# Designing a nanobody against a DUF3224 protein

Target, a DUF3224 domain-containing protein from Alteromonadales: MTATGTFEVDLSPQKDEAAPVGRMLIDKTYQGDLVGKGIGQMISKRTDNGVAVYFAIEEFEGTLQGKSGTFTLLHNGKMSAEVQSLDITILEGSASGELTGLTGAMRIIQQDGKHSYELDFEL

Starting nanobody: QWQLVESGGGLVQAGGSLRLSCTASGFTFSNYEMGWYRQTAGNEREWVAFIHLGGKTLYADSVKGRFTISRDNAKNTVYLQMNSLKPEDTAVYYCAALNLASYSFSWGQGTPVTVSS

The two are predicted to dock like this:
């Protein structure tokens, strides 16, 4: 099954002079087939030659096609001038409520500064 | 239309200075990390400088102490101040926007810089 829609996102850098990696808070508002909020934390590292990795755990709370619950998204991103990849998957066993047993993967599409998602899922 | 447009390139003598500008249109600039890259003929693009959403700056070793990146979110503009220019700084300089929500780069068309001896 496929759920689609849009989200707005706000990324807040965290001040942490002792940390060996960058840190950001993620605040998303989902619209469409997902309705609700995603709150997460991202850690990142950039090498001296400009390659970056980004990892996040995002907690969703709201509805998926009218079914209420929560679930966890795992983000794994890698960026360089030549290669950009992003894997977003639902953490197995994380879903609650009417979403219990939810599995899937999400794609994000950016166009003209707007963010759309496609969630391929099984429930 | 979503665009990044560089300006400020040109010919300069070694030891001189240039200020590059990159203006974005058609998107919310403040949600993007911004950077400058450069490319010489026959080589891959080389990272030069980067500025995070929180304002932290990073530089390639070859330009530290000579180049300064800055951003003005109200004007949707990122700058690269290039001082003490050397002939090896000769390249096409590209502005890049890093979209952390989609993990993708968007590139400008480039502005050529030539540093003569």
């Amino acid at each position: 099954m496929t759920a689609t829609g849009t989200f707005e996102v706000d990324l807040s850098p965290q001040k942490d002079e002792a940390a060996p990696v960058g840190r950001m808070l993620i605040d998303k508002t989902y619209q469409g087939d997902l309705v609700g909020k995603g709150i997460g934390q991202m850690i990142s590292k950039r090498t001296d030659n400009g390659v970056a990795v980004y990892f996040a755990i995002e907690e969703f709370e709201g509805t998926l096609q009218g079914k209420s619950g929560t679930f966890t998204l795992l983000h794994n991103g890698k960026m360089s001038a030549e290669v950009q990849s992003l894997d977003i998957t639902i953490l197995e066993g994380s879903a609650s409520g009417e979403l219990t047993g939810l599995t899937g993967a999400m794609r994000i599409i950016q166009q003209d500064g707007k963010h759309s998602y496609e969630l391929d899922f099984e429930l | 239309q979503w665009q990044l447009v560089e300006s400020g390139g040109g010919l300069v003598q070694a030891g001189g200075s240039l200020r590059l500008s990159c203006t974005a249109s058609g998107f919310t600039f403040s949600n993007y990390e911004m950077g400058w890259y450069r490319q010489t003929a026959g080589n891959e693009r080389e990272w030069v400088a980067f500025i995070h959403l929180g304002g932290k700056t990073l530089y390639a070793d070859s330009v530290k102490g000579r180049f300064t990146i800055s951003r003005d979110n109200a004007k949707n503009t990122v700058y690269l101040q290039m001082n003490s220019l050397k002939p090896e700084d000769t390249a096409v300089y590209y502005c890049a926007a890093l979209n952390l929500a989609s993990y993708s780069f968007s590139w400008g068309q480039g502005t050529p810089v030539t540093v003569s001896s």

The site lies mostly on target strands, where hydrophobic and aromatic residues such as L11, M24, Y54 and M79 mix with polar R46, Q110 and H115. Neighboring target loops add acidic D48, E82 and D112. Numbering runs sequentially along each chain, not by an antibody scheme.

All structures and outcomes here are model predictions, not experimental results. Each design makes its swaps in the running best, initially the starting nanobody.

## CDR1 and CDR3

Problem: What does swapping Y to N at position 32, in CDR1, do?

Solution: The score is about level, and the swap is not kept. Y32 only grazes target Q110 and G113, and N32 has no consistent partner, suggesting that the ring contributes little. Binder A101 also loses contact with target F7.

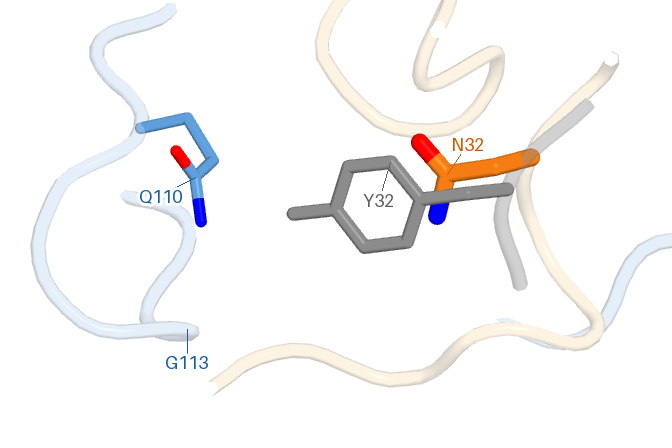
Y to N at position 32, with the old side chain gray, the new one orange and target Q110 and G113 blue. The close-ups each come from a single predicted structure, whose polar contacts are dashed; a bond that most other predictions lack is treated as absent in the text.

Problem: How does G to R at position 26 (CDR1) fare with A to I at position 101 (CDR3)?

Solution: The design is predicted to bind worse. G26 skims target D112, while A101 rests against target F7 and H115. The variant cannot be placed reliably, so its contacts are unknown. Isoleucine may be too bulky, but either swap could be responsible.

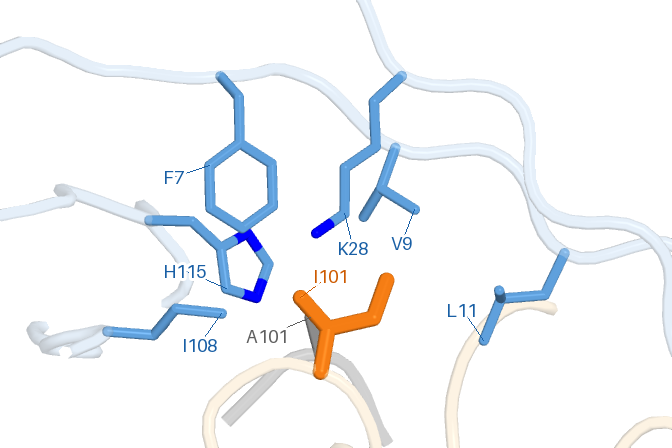
A to I at position 101, overlaid on the earlier pose near target F7 and H115.

Problem: What about A to W at position 101 alone?

Solution: It comes out behind in the prediction, with no dependable binding geometry. The space beside target F7 and H115 accepts alanine's methyl group but probably cannot hold an indole.

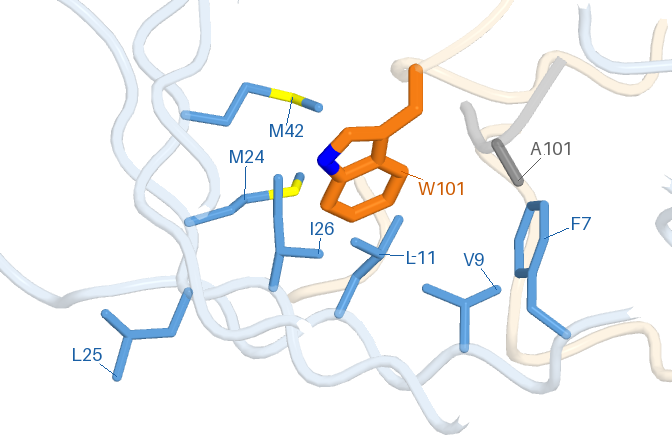
A to W at position 101, overlaid on the earlier pose near target F7, V9 and L11.

Problem: What follows from S to P at position 102, in CDR3?

Solution: The predicted effect is negative. Serine lightly contacts target L86, I108 and Q110, whereas the variant's placement is uncertain. Proline restricts the backbone and removes an amide hydrogen, which may distort the loop.

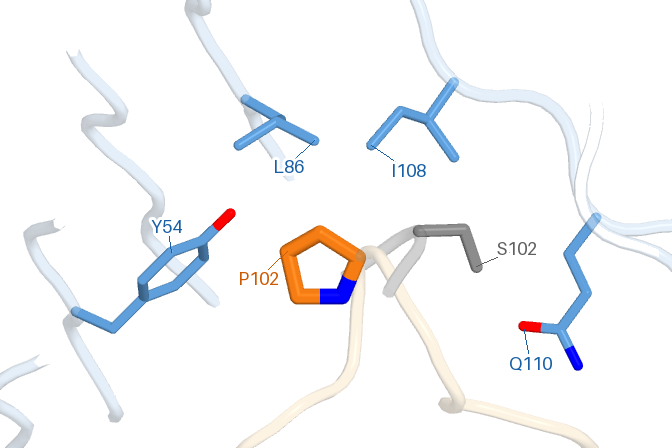
S to P at position 102, near target L86, I108 and Q110.

Problem: How does E to F at position 33 (CDR1) fare with L to N at position 98 (CDR3)?

Solution: The pair is inferior by the score and yields no trustworthy complex. E33 hydrogen-bonds to target Y54, which phenylalanine cannot do. L98 lies against target M79, a nonpolar partner less suited to asparagine. Either loss could matter.

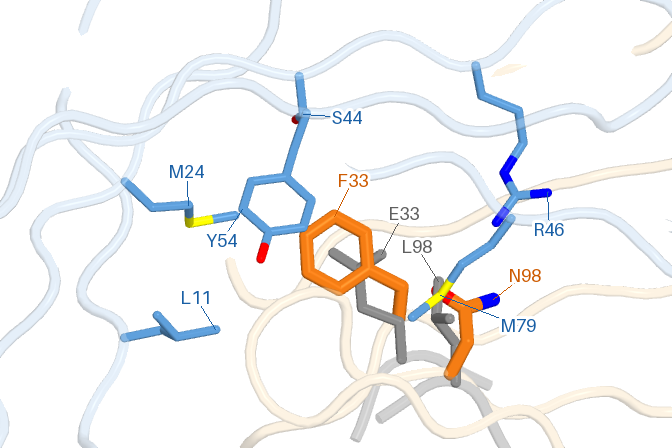
E to F at position 33 and L to N at position 98, near target R46, Y54 and M79.

Problem: What does F to A at position 105, in CDR3, change?

Solution: Predicted binding is about the same, so F105 stays. The ring touches target M79, S80 and Q84, while alanine reaches only Q84. Binder Y37 gains contact with target A81, possibly compensating.

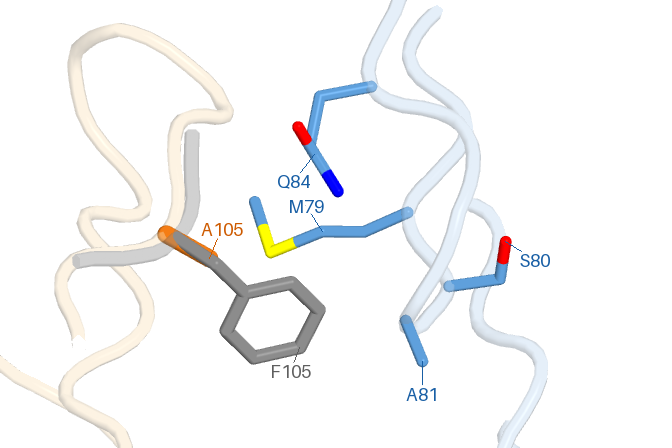
F to A at position 105, near target M79, S80 and Q84.

Problem: How does N to L at position 31, in CDR1, fare?

Solution: It is expected to reduce affinity, and no reliable pose emerges. N31 only brushes target V9 and D10, so these contacts explain little, though a polar side chain may suit this edge better.

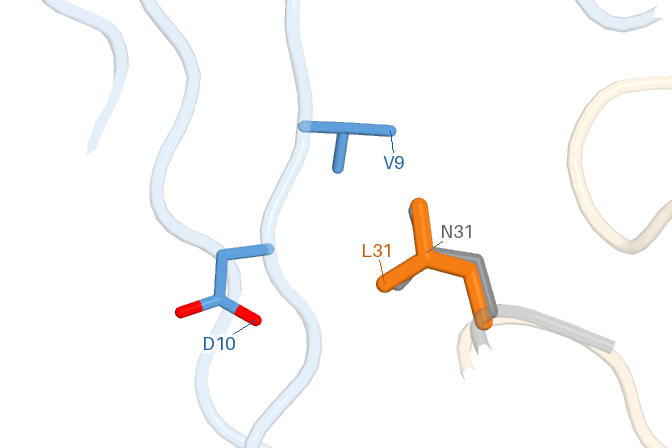
N to L at position 31, overlaid on the earlier pose near target V9 and D10.

## The CDRs across the target's strands

Problem: What is the effect of F to Y at position 50, in CDR2?

Solution: The design roughly ties with the running best and is set aside. Both rings lie against target R46. Neither the added hydroxyl nor a new contact between binder Y37 and target A81 brings an evident benefit.

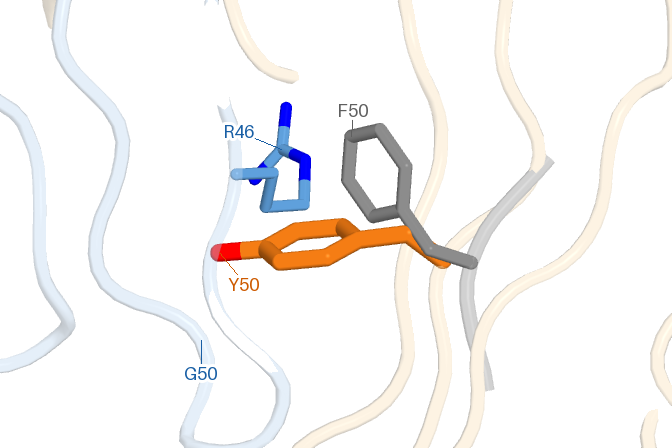
F to Y at position 50, near target R46 and G50.

Problem: What about S to F at position 104, in CDR3?

Solution: This design is predicted to bind worse and cannot be positioned with confidence. Serine sits just within reach of target M79 and Q84, where a large nonpolar ring may not fit.

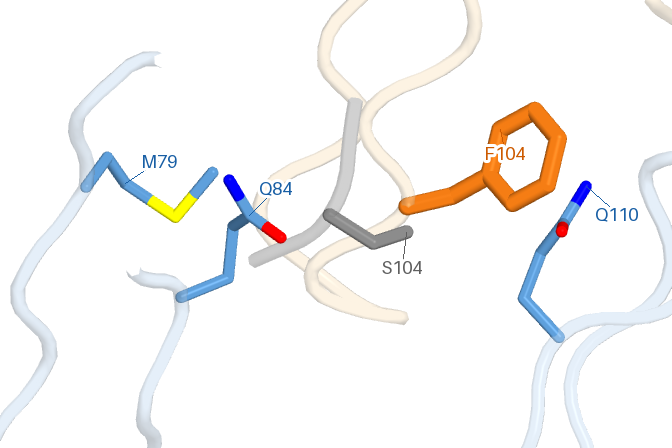
S to F at position 104, overlaid on the earlier pose near target M79, Q84 and Q110.

Problem: What does L to I at position 100, in CDR3, do?

Solution: The predicted effect is neutral, and leucine stays. Both isomers contact target L11, M24 and Y54, so this hydrophobic patch seems to accept either shape. Binder Y37 gains target A81, while binder A101 loses target F7.

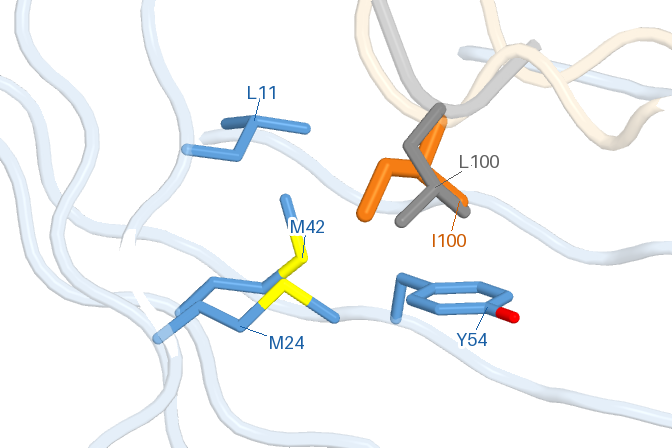
L to I at position 100, near target L11, M24 and Y54.

Problem: How does E to L at position 33 fare with G to L at position 54 (CDR2)?

Solution: The pair comes out behind in the prediction, and its contacts are unresolved. Leucine cannot reproduce the hydrogen bond from binder E33 to target Y54. Replacing binder G54, which grazes target P13, might also crowd or stiffen CDR2.

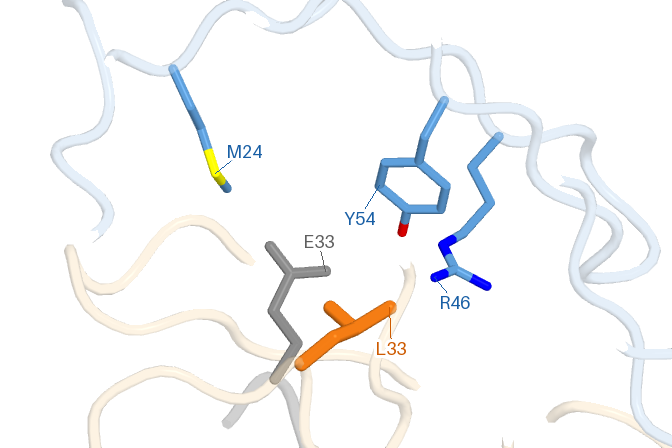
E to L at position 33, overlaid on the earlier pose near target M24, R46 and Y54.

Problem: What follows from A to M at position 101 with F to V at position 105?

Solution: By the score, this design is inferior, and its placement is unreliable. The original residues meet target F7 and H115, and target M79, S80 and Q84, respectively. Since position 105 tolerates alanine, the long methionine is the likelier cause, although it is not tested alone.

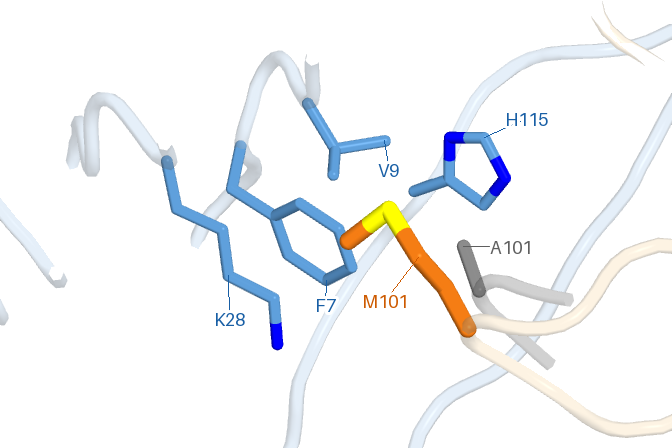
A to M at position 101, overlaid on the earlier pose near target F7 and H115.

Problem: What does F to N at position 50 do?

Solution: The design is predicted to bind better and becomes the running best. Asparagine retains the contact with target R46, which binder W47 now also touches. A smaller, polar neighbor may let the arginine settle against that tryptophan. Binder Y37 gains target A81 too, but that also happens in neutral designs.

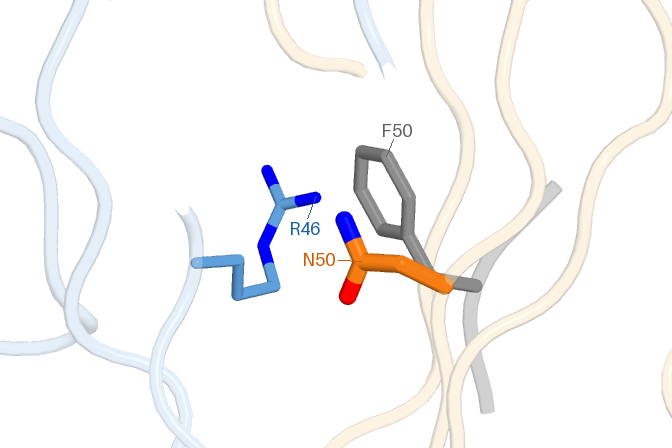
F to N at position 50, beside target R46.

## Around target R46 and M79

Problem: With N50 in place, how does L to T at position 58 (CDR2) fare with S to D at position 104?

Solution: The predicted effect is strongly negative, with no credible pose. L58 leans on target R46, and S104 skims target M79 and Q110. Threonine may offer too little packing surface, or aspartate may bring a poorly accommodated charge.

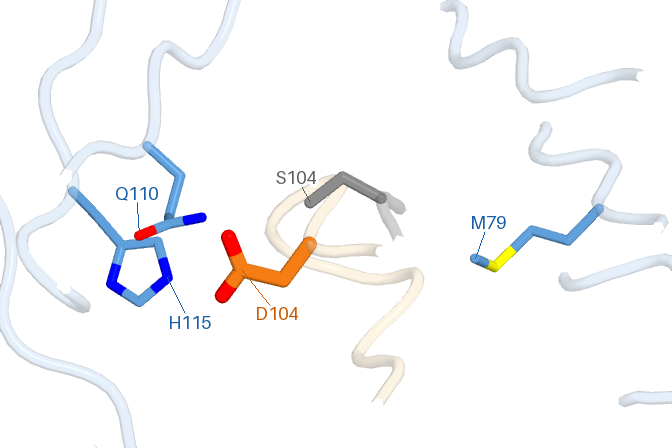
S to D at position 104, overlaid on the earlier pose near target M79, Q110 and H115.

Problem: What about Y to M at position 103, in CDR3?

Solution: It is superior by the score and is carried forward. Methionine keeps tyrosine's contacts with target Y54, G77, M79 and L86 and adds S85, perhaps because a flexible chain follows this surface more closely. Binder L100 also gains target M42, and binder S104 forms a hydrogen bond to target Q110.

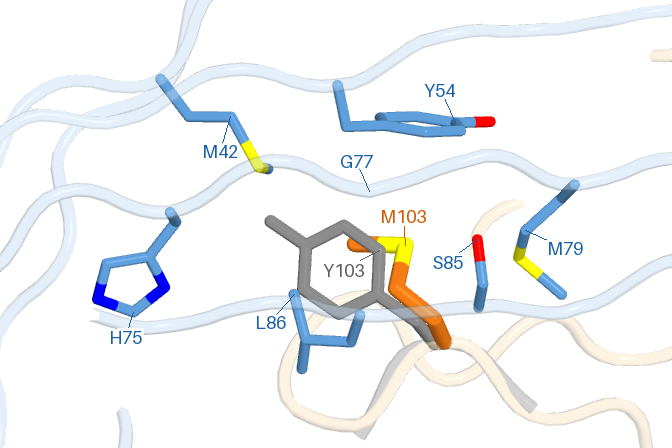
Y to M at position 103, near target Y54, M79, S85 and L86.

Problem: How does L to Y at position 58 fare with S to T at position 104?

Solution: The pair comes out ahead in the prediction, and both swaps join the running best. Y58 preserves the contact with target R46, and T104 the hydrogen bond to target Q110. An aromatic face may suit arginine, and threonine may steady the loop, but neither is isolated. Binder E44 also stops pressing against like-charged target E82.

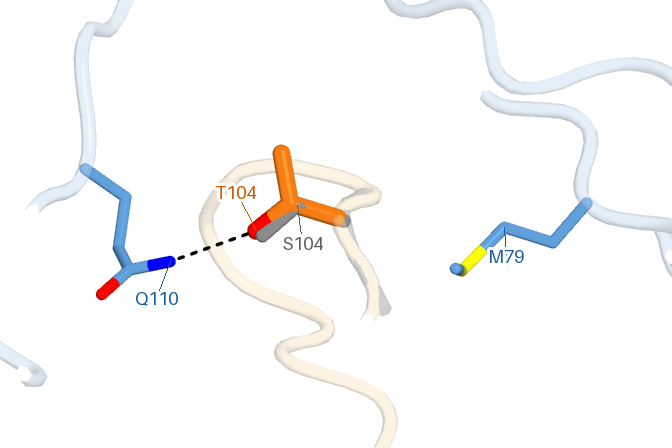
S to T at position 104, near target M79 and Q110.

Problem: What does N to Y at position 50 do in this background?

Solution: It is predicted to bind far worse, so N50 stays. Tyrosine keeps target R46 and adds M79, while binder L100 gains target L11 and binder M103 loses target S85. These contacts do not readily explain so large a drop. Both aromatic residues tried here trail asparagine, and a ring may now also compete with binder Y58 for room around the arginine.

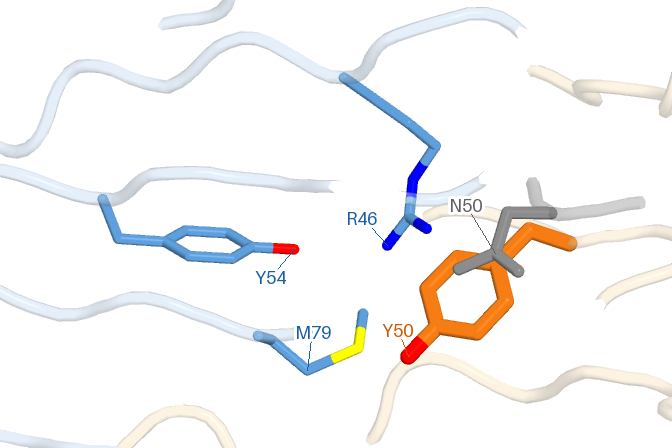
N to Y at position 50, near target R46, Y54 and M79.

## CDR3 on the hydrophobic surface

Problem: What follows from L to I at position 100 with A to T at position 101?

Solution: Together they are expected to enhance affinity, and both are kept. Here L100 contacts target M24 and Y54, whereas I100 meets target L11, M42 and Y54. T101 retains target F7 and H115, apparently being compact enough to fit. The isoleucine swap is neutral alone in the starting nanobody, but the background now differs, so credit remains unassigned.

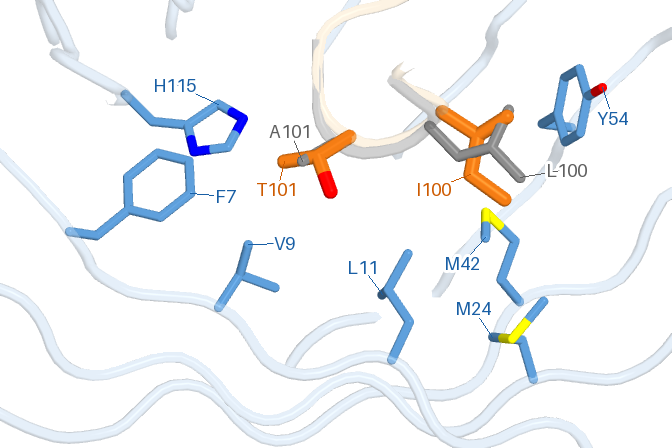
L to I at position 100 and A to T at position 101, near target F7, L11, M42, Y54 and H115.

Problem: How does M to I at position 103 fare with F to Y at position 105?

Solution: In the prediction, the pair falls behind. I103 trades target S85 for Q84, and Y105 keeps target M79 and Q84 but loses S80. Binder W2 loses its hydrogen bond to target D112, and binder H52 its contact with target M24. Either the branching or the added hydroxyl may shift how the nanobody sits.

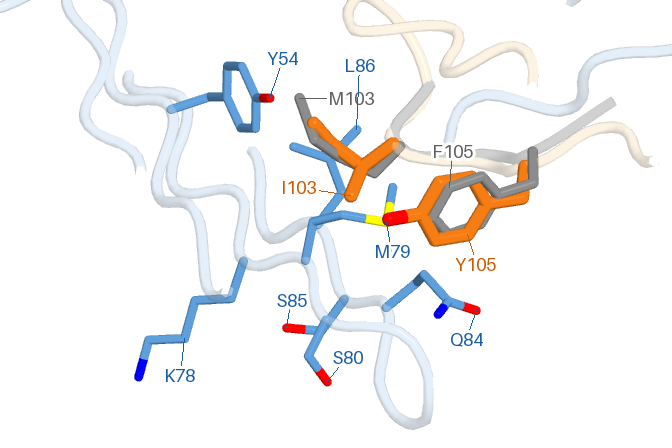
M to I at position 103 and F to Y at position 105, near target M79, S80, Q84 and S85.

## The whole interface

The overall best design carries N50, Y58, I100, T101, M103 and T104. It is predicted to bind far better than the starting nanobody, and its interface is modelled with confidence.

Final sequence: QWQLVESGGGLVQAGGSLRLSCTASGFTFSNYEMGWYRQTAGNEREWVANIHLGGKTYYADSVKGRFTISRDNAKNTVYLQMNSLKPEDTAVYYCAALNITSMTFSWGQGTPVTVSS

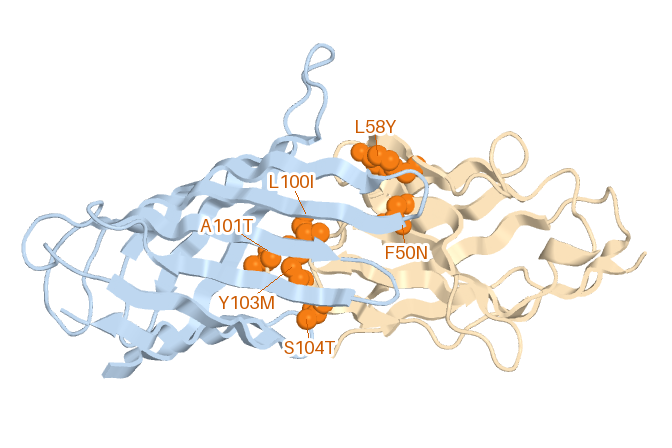
The final complex, with the target pale blue, the binder pale orange and side chains that differ from the start as orange spheres.

The predictions favor a CDR3 that fits closely against the target's strands. Binder position 100 suits an aliphatic side chain against target L11, M42 and Y54, and position 103 a flexible methionine against target Y54, M79 and L86. Compact residues suit position 101, beside target F7 and H115, and position 104, where serine or threonine can hydrogen-bond to target Q110. Binder L98 rests on target M79, and binder N99 hydrogen-bonds to target H115. The rings at binder positions 32 and 105 appear less important.

Around target R46, the favored arrangement is a small polar residue at binder position 50, accompanied by aromatic W47 and Y58. Binder E33 forms a salt bridge with that arginine and a hydrogen bond to target Y54. Toward the edges, binder N31 hydrogen-bonds to the backbone of target V9 and L11, while framework W2 and K64 engage target D112 and D48, respectively.

The predictions disfavor rings at binder position 50, leucine at 31, tryptophan at 101, proline at 102 and phenylalanine at 104. Less certainly, because the evidence comes from paired swaps, they also argue against hydrophobic replacements for E33, other large residues at 101 and aspartate at 104.